# Minibinder replacements against a DUF1643 protein

The target was a DUF1643 domain-containing protein from the Terrabacteria group.

Target sequence: MLESGATFDDSGAYRYRLWRRWDARGSLLTFVMLNPSRADAQTNDPTIRRCIRFAQSWGYGALEVVNLFAYCTSKPAELRQAKKPVGESCDRILIESARSAQMILLAWGNHGQYQNRGKVASKLLAEVGPLHCLGLTQKGEPRHPLYLKRDIQPKPYSVP

Starting 64-residue minibinder: QRRRAASSRSRAYRIYRVNTQLRIVAYLLERLRRSGDDSPGSRIDRAFYREWRRELRAELAALQ

The site was mostly helical, with nonpolar I95, L124 and V128 among charged D91, R92, E96, R99 and E127, plus a loop carrying E88 and S89. Binder helix 1 met target D91, L124 and E127, while helix 2 ran from target E88 to R99.

All structures and binding outcomes here were computed from models, not measured. Each mutant was built on and compared with the parent, meaning the best design so far.

## 1. R31→E, F48→H

In helix 1, R31 formed a salt bridge with target D91; in helix 2, F48 lay against target R92, I95 and E96. The mutant was predicted to be a hit comparable to the parent, which was kept. It docked differently, however, with E31 hydrogen-bonding to the backbone of target N44, and H48 to target R53 and R150.

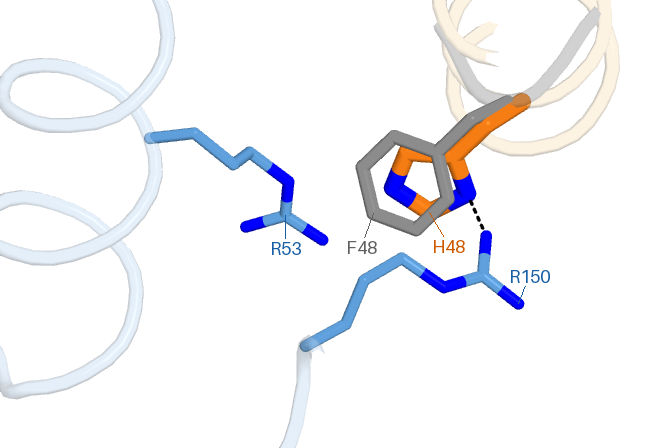
F48→H near target R53 and R150, parent overlaid on the mutant's pose, with the old side chain gray, the new orange and target residues blue. In every panel, a dashed line is a polar contact in that particular model; the text counts only contacts that most of the models share.

## 2. T20→N, D37→Y, D45→S, Y49→W

T20 in helix 1 touched target E127, and loop residue D37 sat near like-charged target E88. In helix 2, D45 hydrogen-bonded to target S89 and salt-bridged R92, while Y49 rested on R92 and bonded to its backbone. With these replacements, the binder was expected to bind about equally well, and the parent stayed.

Y37 contacted target K84 and E88, S45 bonded to target R92, and W49 covered target D91, R92 and I95. Losses, including the salt bridges of binder D45 and E55, may have offset these gains.

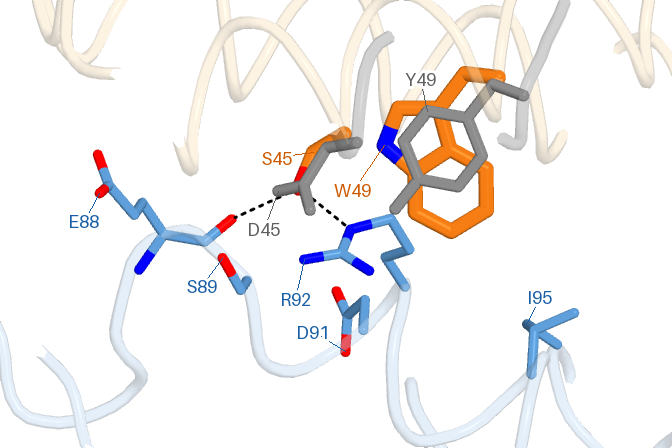
D45→S and Y49→W beside target S89, D91, R92 and I95.

## 3. R3→N, I24→L

In helix 1, R3 had no stable target contact, and I24 leaned on target L124 and E127. In predicted binding, the pair was a large improvement, and the mutant became the parent. N3 found no partner, L24 touched target E127, and the binder's G41 backbone gained a hydrogen bond to target E88. These small shifts did not explain so large a gain, and neither replacement could be credited alone.

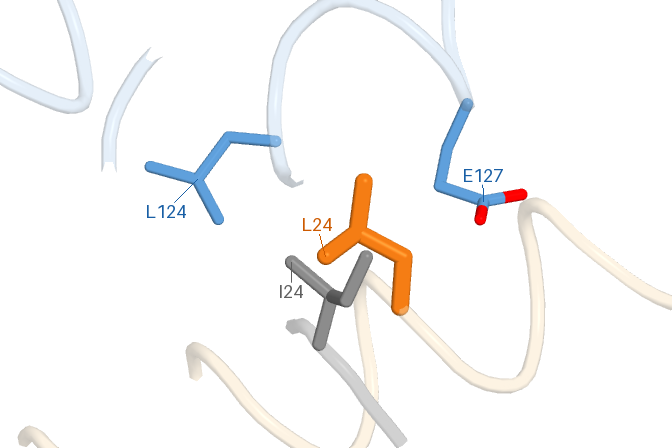
I24→L beside target L124 and E127.

## 4. R9→Y

R9, in helix 1, made no lasting contact with the target. With tyrosine included, the binder was predicted to track the parent closely, and the replacement was not kept. Y9 also stayed off the interface, probably explaining the tie, although binder G41 lost its bond to target E88.

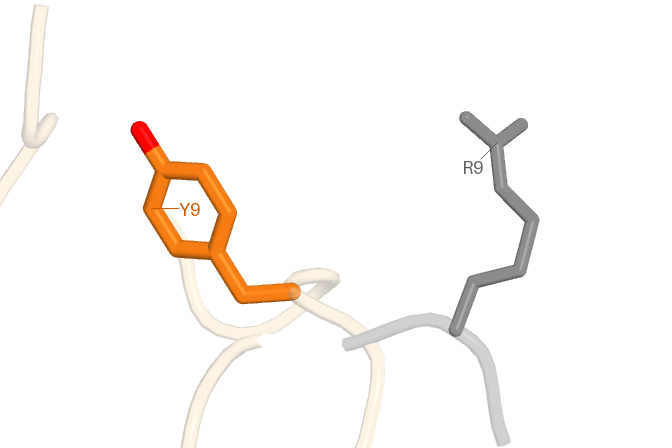
R9→Y, parent overlaid on the mutant's pose, with no target residue close enough to draw.

## 5. L28→R, Y49→R, W52→Y, E55→K

L28 in helix 1 grazed target I95 and L124. In helix 2, Y49 held target R92, W52 covered target I95 and R99, and E55 salt-bridged R99. The mutant was a far weaker predicted hit and was dropped. No reliable pose emerged; the added positive charges may have repelled target R92 and R99.

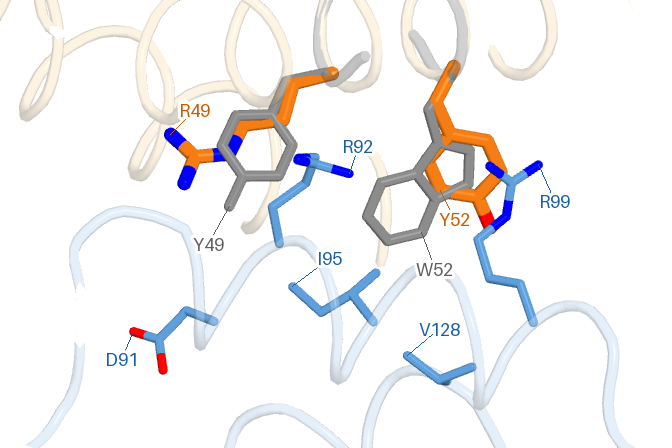
W52→Y and Y49→R on the parent's pose, near target R92, I95 and R99.

## 6. Q21→N, R31→K, D37→H, D45→W

Q21 in helix 1 hydrogen-bonded to the backbone of target E127. R31 paired with target D91, D37 neighbored target E88, and D45 engaged target S89 and R92. Once these replacements were made, the binder was expected to bind far worse. It could not be placed with confidence, perhaps because several polar contacts were disturbed together.

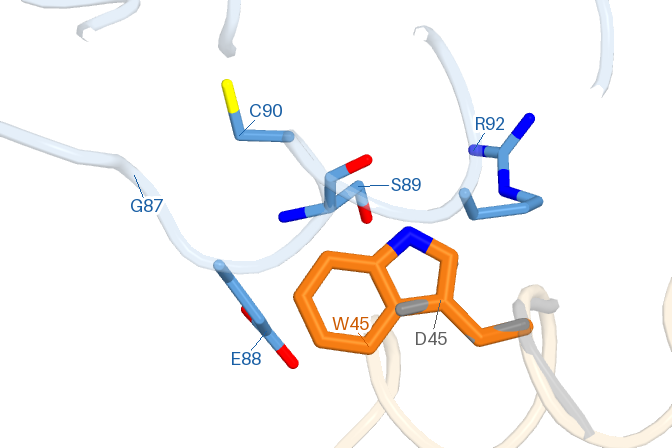
D45→W on the parent's pose, near target E88, S89 and R92.

## 7. L28→I, Y49→F

L28 lightly touched target I95 and L124, and Y49 bonded to the backbone of target R92. For modelled binding, this was a large step backward, and the pose was uncertain. Phenylalanine lacks the hydroxyl that probably made that bond, but β-branched isoleucine could also have disturbed helix packing.

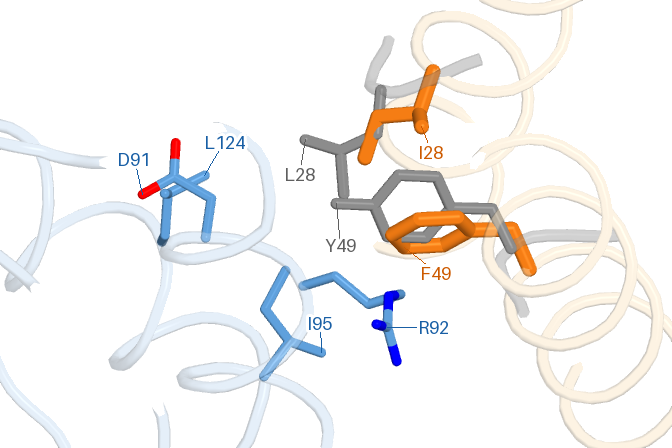
Y49→F and L28→I among target D91, R92, I95 and L124.

## 8. R17→Y, Q21→I, Y49→V, W52→Y

R17 in helix 1 brushed target V128, Q21 bonded to target E127, and Y49 and W52 together covered target R92, I95 and R99. Carrying these replacements, the binder was predicted to underperform the parent badly. No dependable pose was found. Isoleucine cannot make glutamine's side-chain hydrogen bonds, and the smaller helix 2 residues probably covered less surface.

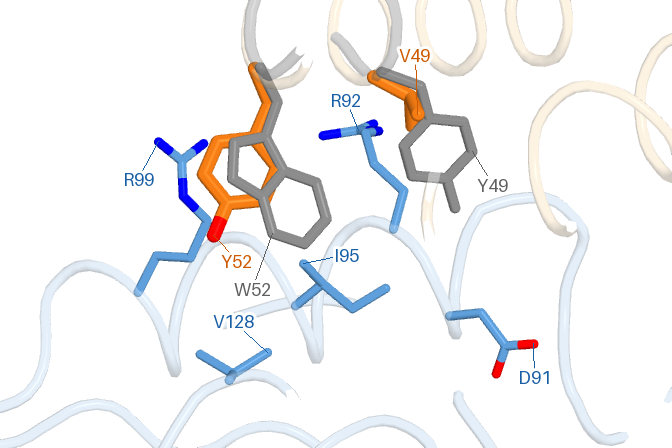
W52→Y and Y49→V on the parent's pose, near target R92, I95 and R99.

## 9. L28→K, D45→S

L28 skimmed target I95 and L124, while D45 held target S89 and R92. This binder was computed to be a much weaker hit, and its placement was unresolved. A charge beside nonpolar residues may have been costly, as may removing the salt bridge, though mutant 2 had tolerated S45 in different company.

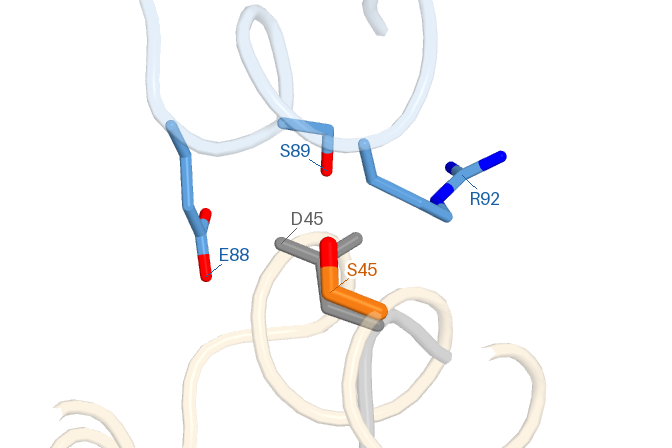
D45→S on the parent's pose, near target E88, S89 and R92.

## 10. T20→H, R31→Y, Y49→E, W52→E

T20 just reached target E127, R31 paired with target D91, and Y49 and W52 lay over target R92, I95 and R99. With these changes, the binder was expected to bind much worse. It had no trustworthy pose. Glutamates might have complemented the target's arginines, but apparently could not make up for removing two rings and a salt bridge.

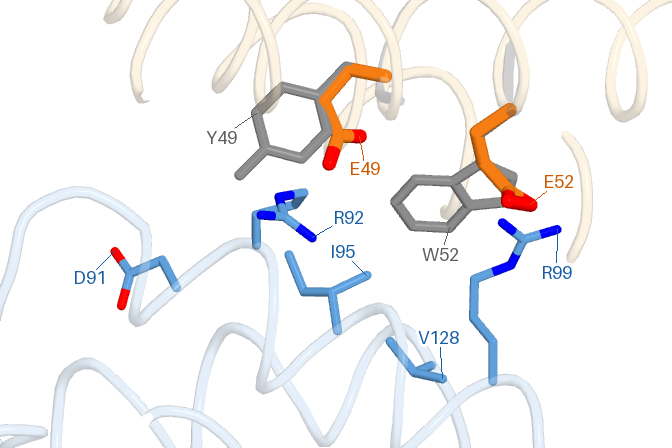
W52→E and Y49→E on the parent's pose, near target R92, I95 and R99.

## 11. D45→H, Y49→T

D45 and Y49, one helical turn apart, both gripped target R92. In predicted binding, replacing them was a major step backward. The mutant found no convincing pose, plausibly because that arginine lost both an acidic partner and an aromatic neighbor.

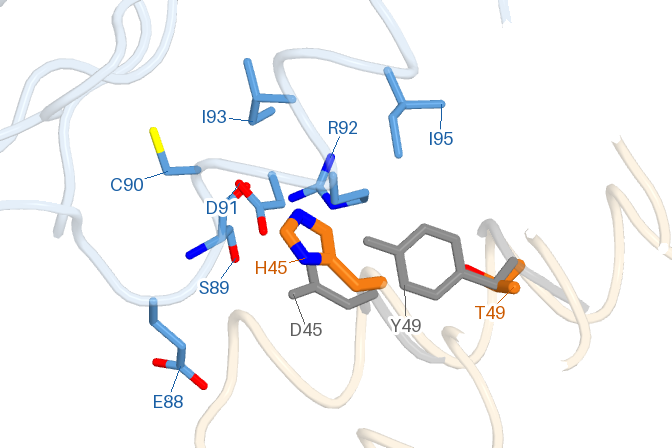
D45→H and Y49→T on the parent's pose, near target S89, R92 and I95.

## 12. L28→K, R31→G, F48→R, Y49→L

L28 grazed target I95 and L124, R31 salt-bridged target D91, and F48 and Y49 both pressed on target R92. With this set included, the binder was predicted to fall far short of the parent. Its position was uncertain. Glycine may have loosened helix 1, and binder R48 may have repelled target R92.

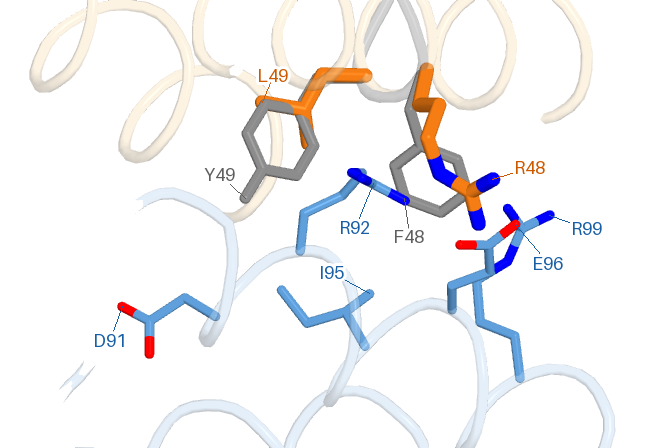
F48→R and Y49→L on the parent's pose, near target R92, I95 and E96.

## 13. R31→N, W52→Q

R31 paired with target D91, and W52 rested on target I95 and R99. The mutant was a far weaker hit in the prediction. It adopted another pose, where N31 touched target N44 and hydrogen-bonded to target R49, and Q52 only brushed target Q56. The smaller polar side chains seemed unable to hold the original site.

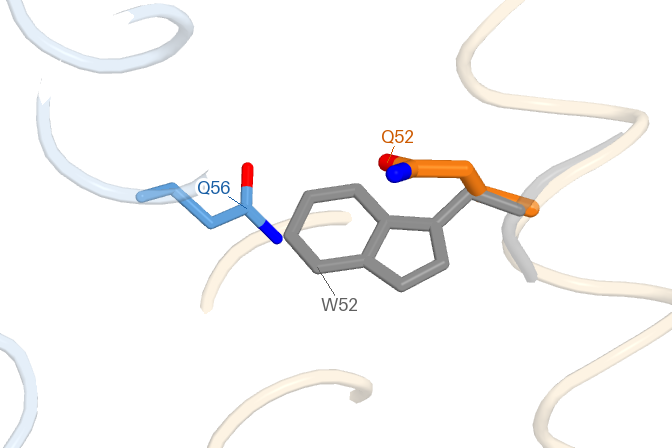
W52→Q near target Q56, parent overlaid on the mutant's pose.

## 14. T20→K, L28→I, S39→R, E55→D

T20 lightly touched target E127, as L28 did target I95 and L124. Loop residue S39 hydrogen-bonded to target E88, and E55 paired with target R99. After these replacements, the binder was expected to bind far worse.

K20 gained a salt bridge to target E127, but R39 sat near like-charged target K84, the shorter D55 lost contact, and Y49 lost its bond to the target R92 backbone. These costs probably outweighed the new bridge.

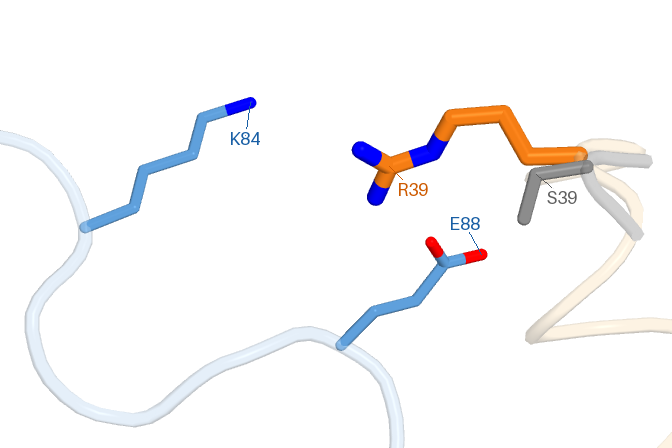
S39→R beside target K84 and E88.

## 15. F48→M

F48 lay across target R92, I95 and E96. In computed binding, methionine was a large step backward, leaving no reliable pose. This lone replacement suggested that a flexible nonpolar chain could not stand in for a flat ring at this site.

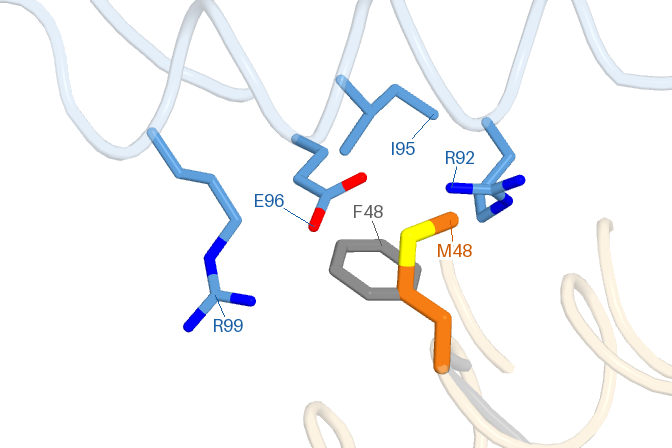
F48→M on the parent's pose, near target R92, I95, E96 and R99.

## 16. T20→R

In the parent, still mutant 3, T20 made only glancing contact with target E127. With arginine included, the binder was predicted to outbind the parent, and it was carried forward. R20 lay against target E127 and formed a salt bridge with it, so length and positive charge were the likely reasons.

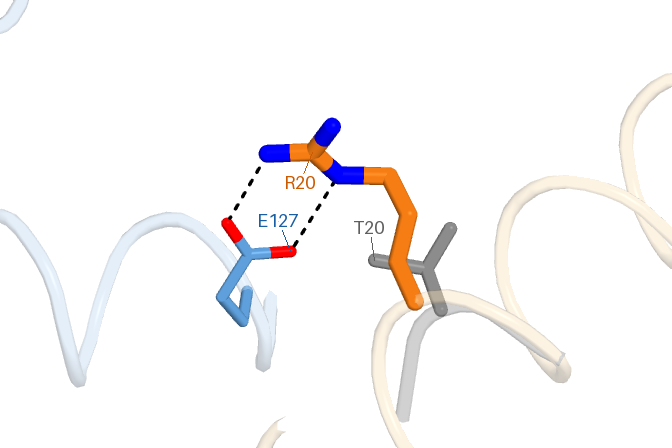
T20→R beside target E127.

## 17. Q1→R, R14→Q, D37→S, F48→Y

Terminal Q1 and helix 1 residue R14 had no stable target contacts. D37 sat near acidic target E88, and F48 covered target R92, I95 and E96. The mutant was a stronger predicted hit and replaced the parent.

S37 hydrogen-bonded to target E88, while Y48 stayed against target R92 and E96 and bonded to R99. Two backbone hydrogen bonds were lost, from binder R17 to target E127 and from binder S42 to target E88. Relieved repulsion and the new bonds may have helped, but no replacement was tested alone.

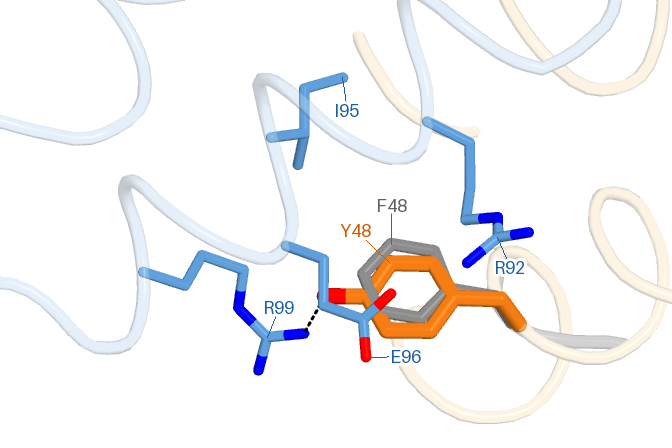
F48→Y among target R92, I95, E96 and R99.

## What the predictions favored

Mutant 17 was the best design, with a confidently modelled interface and far better predicted binding than the start. It carried Q1→R, R3→N, R14→Q, T20→R, I24→L, D37→S and F48→Y.

Final sequence: RRNRAASSRSRAYQIYRVNRQLRLVAYLLERLRRSGSDSPGSRIDRAYYREWRRELRAELAALQ

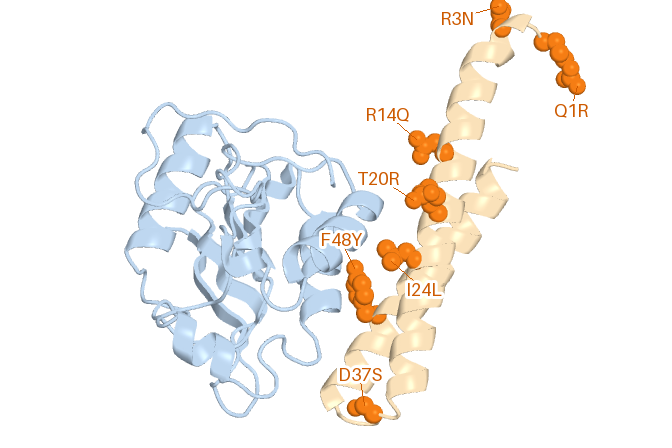
The final complex, target pale blue and binder pale orange, with side chains that differ from the start as orange spheres.

On binder helix 1, the predictions favored long positive side chains facing the target's acids: R20 at E127 and R31 at D91. Polar Q21 and nonpolar L24 also met target E127. Around target E88, the favored design offered small hydrogen-bond donors, S37, S39 and S42.

On helix 2, they favored three aromatics, Y48, Y49 and W52, over target R92, I95, E96 and R99. Two acids flanked them, D45 for target R92 and E55 for target R99.

The clearest evidence was for arginine at binder position 20 and against methionine at 48. Grouped replacements argued, less directly, against removing the rings at 49 and 52, replacing L28, shortening E55, or placing positive charge near target K84, R92 or R99.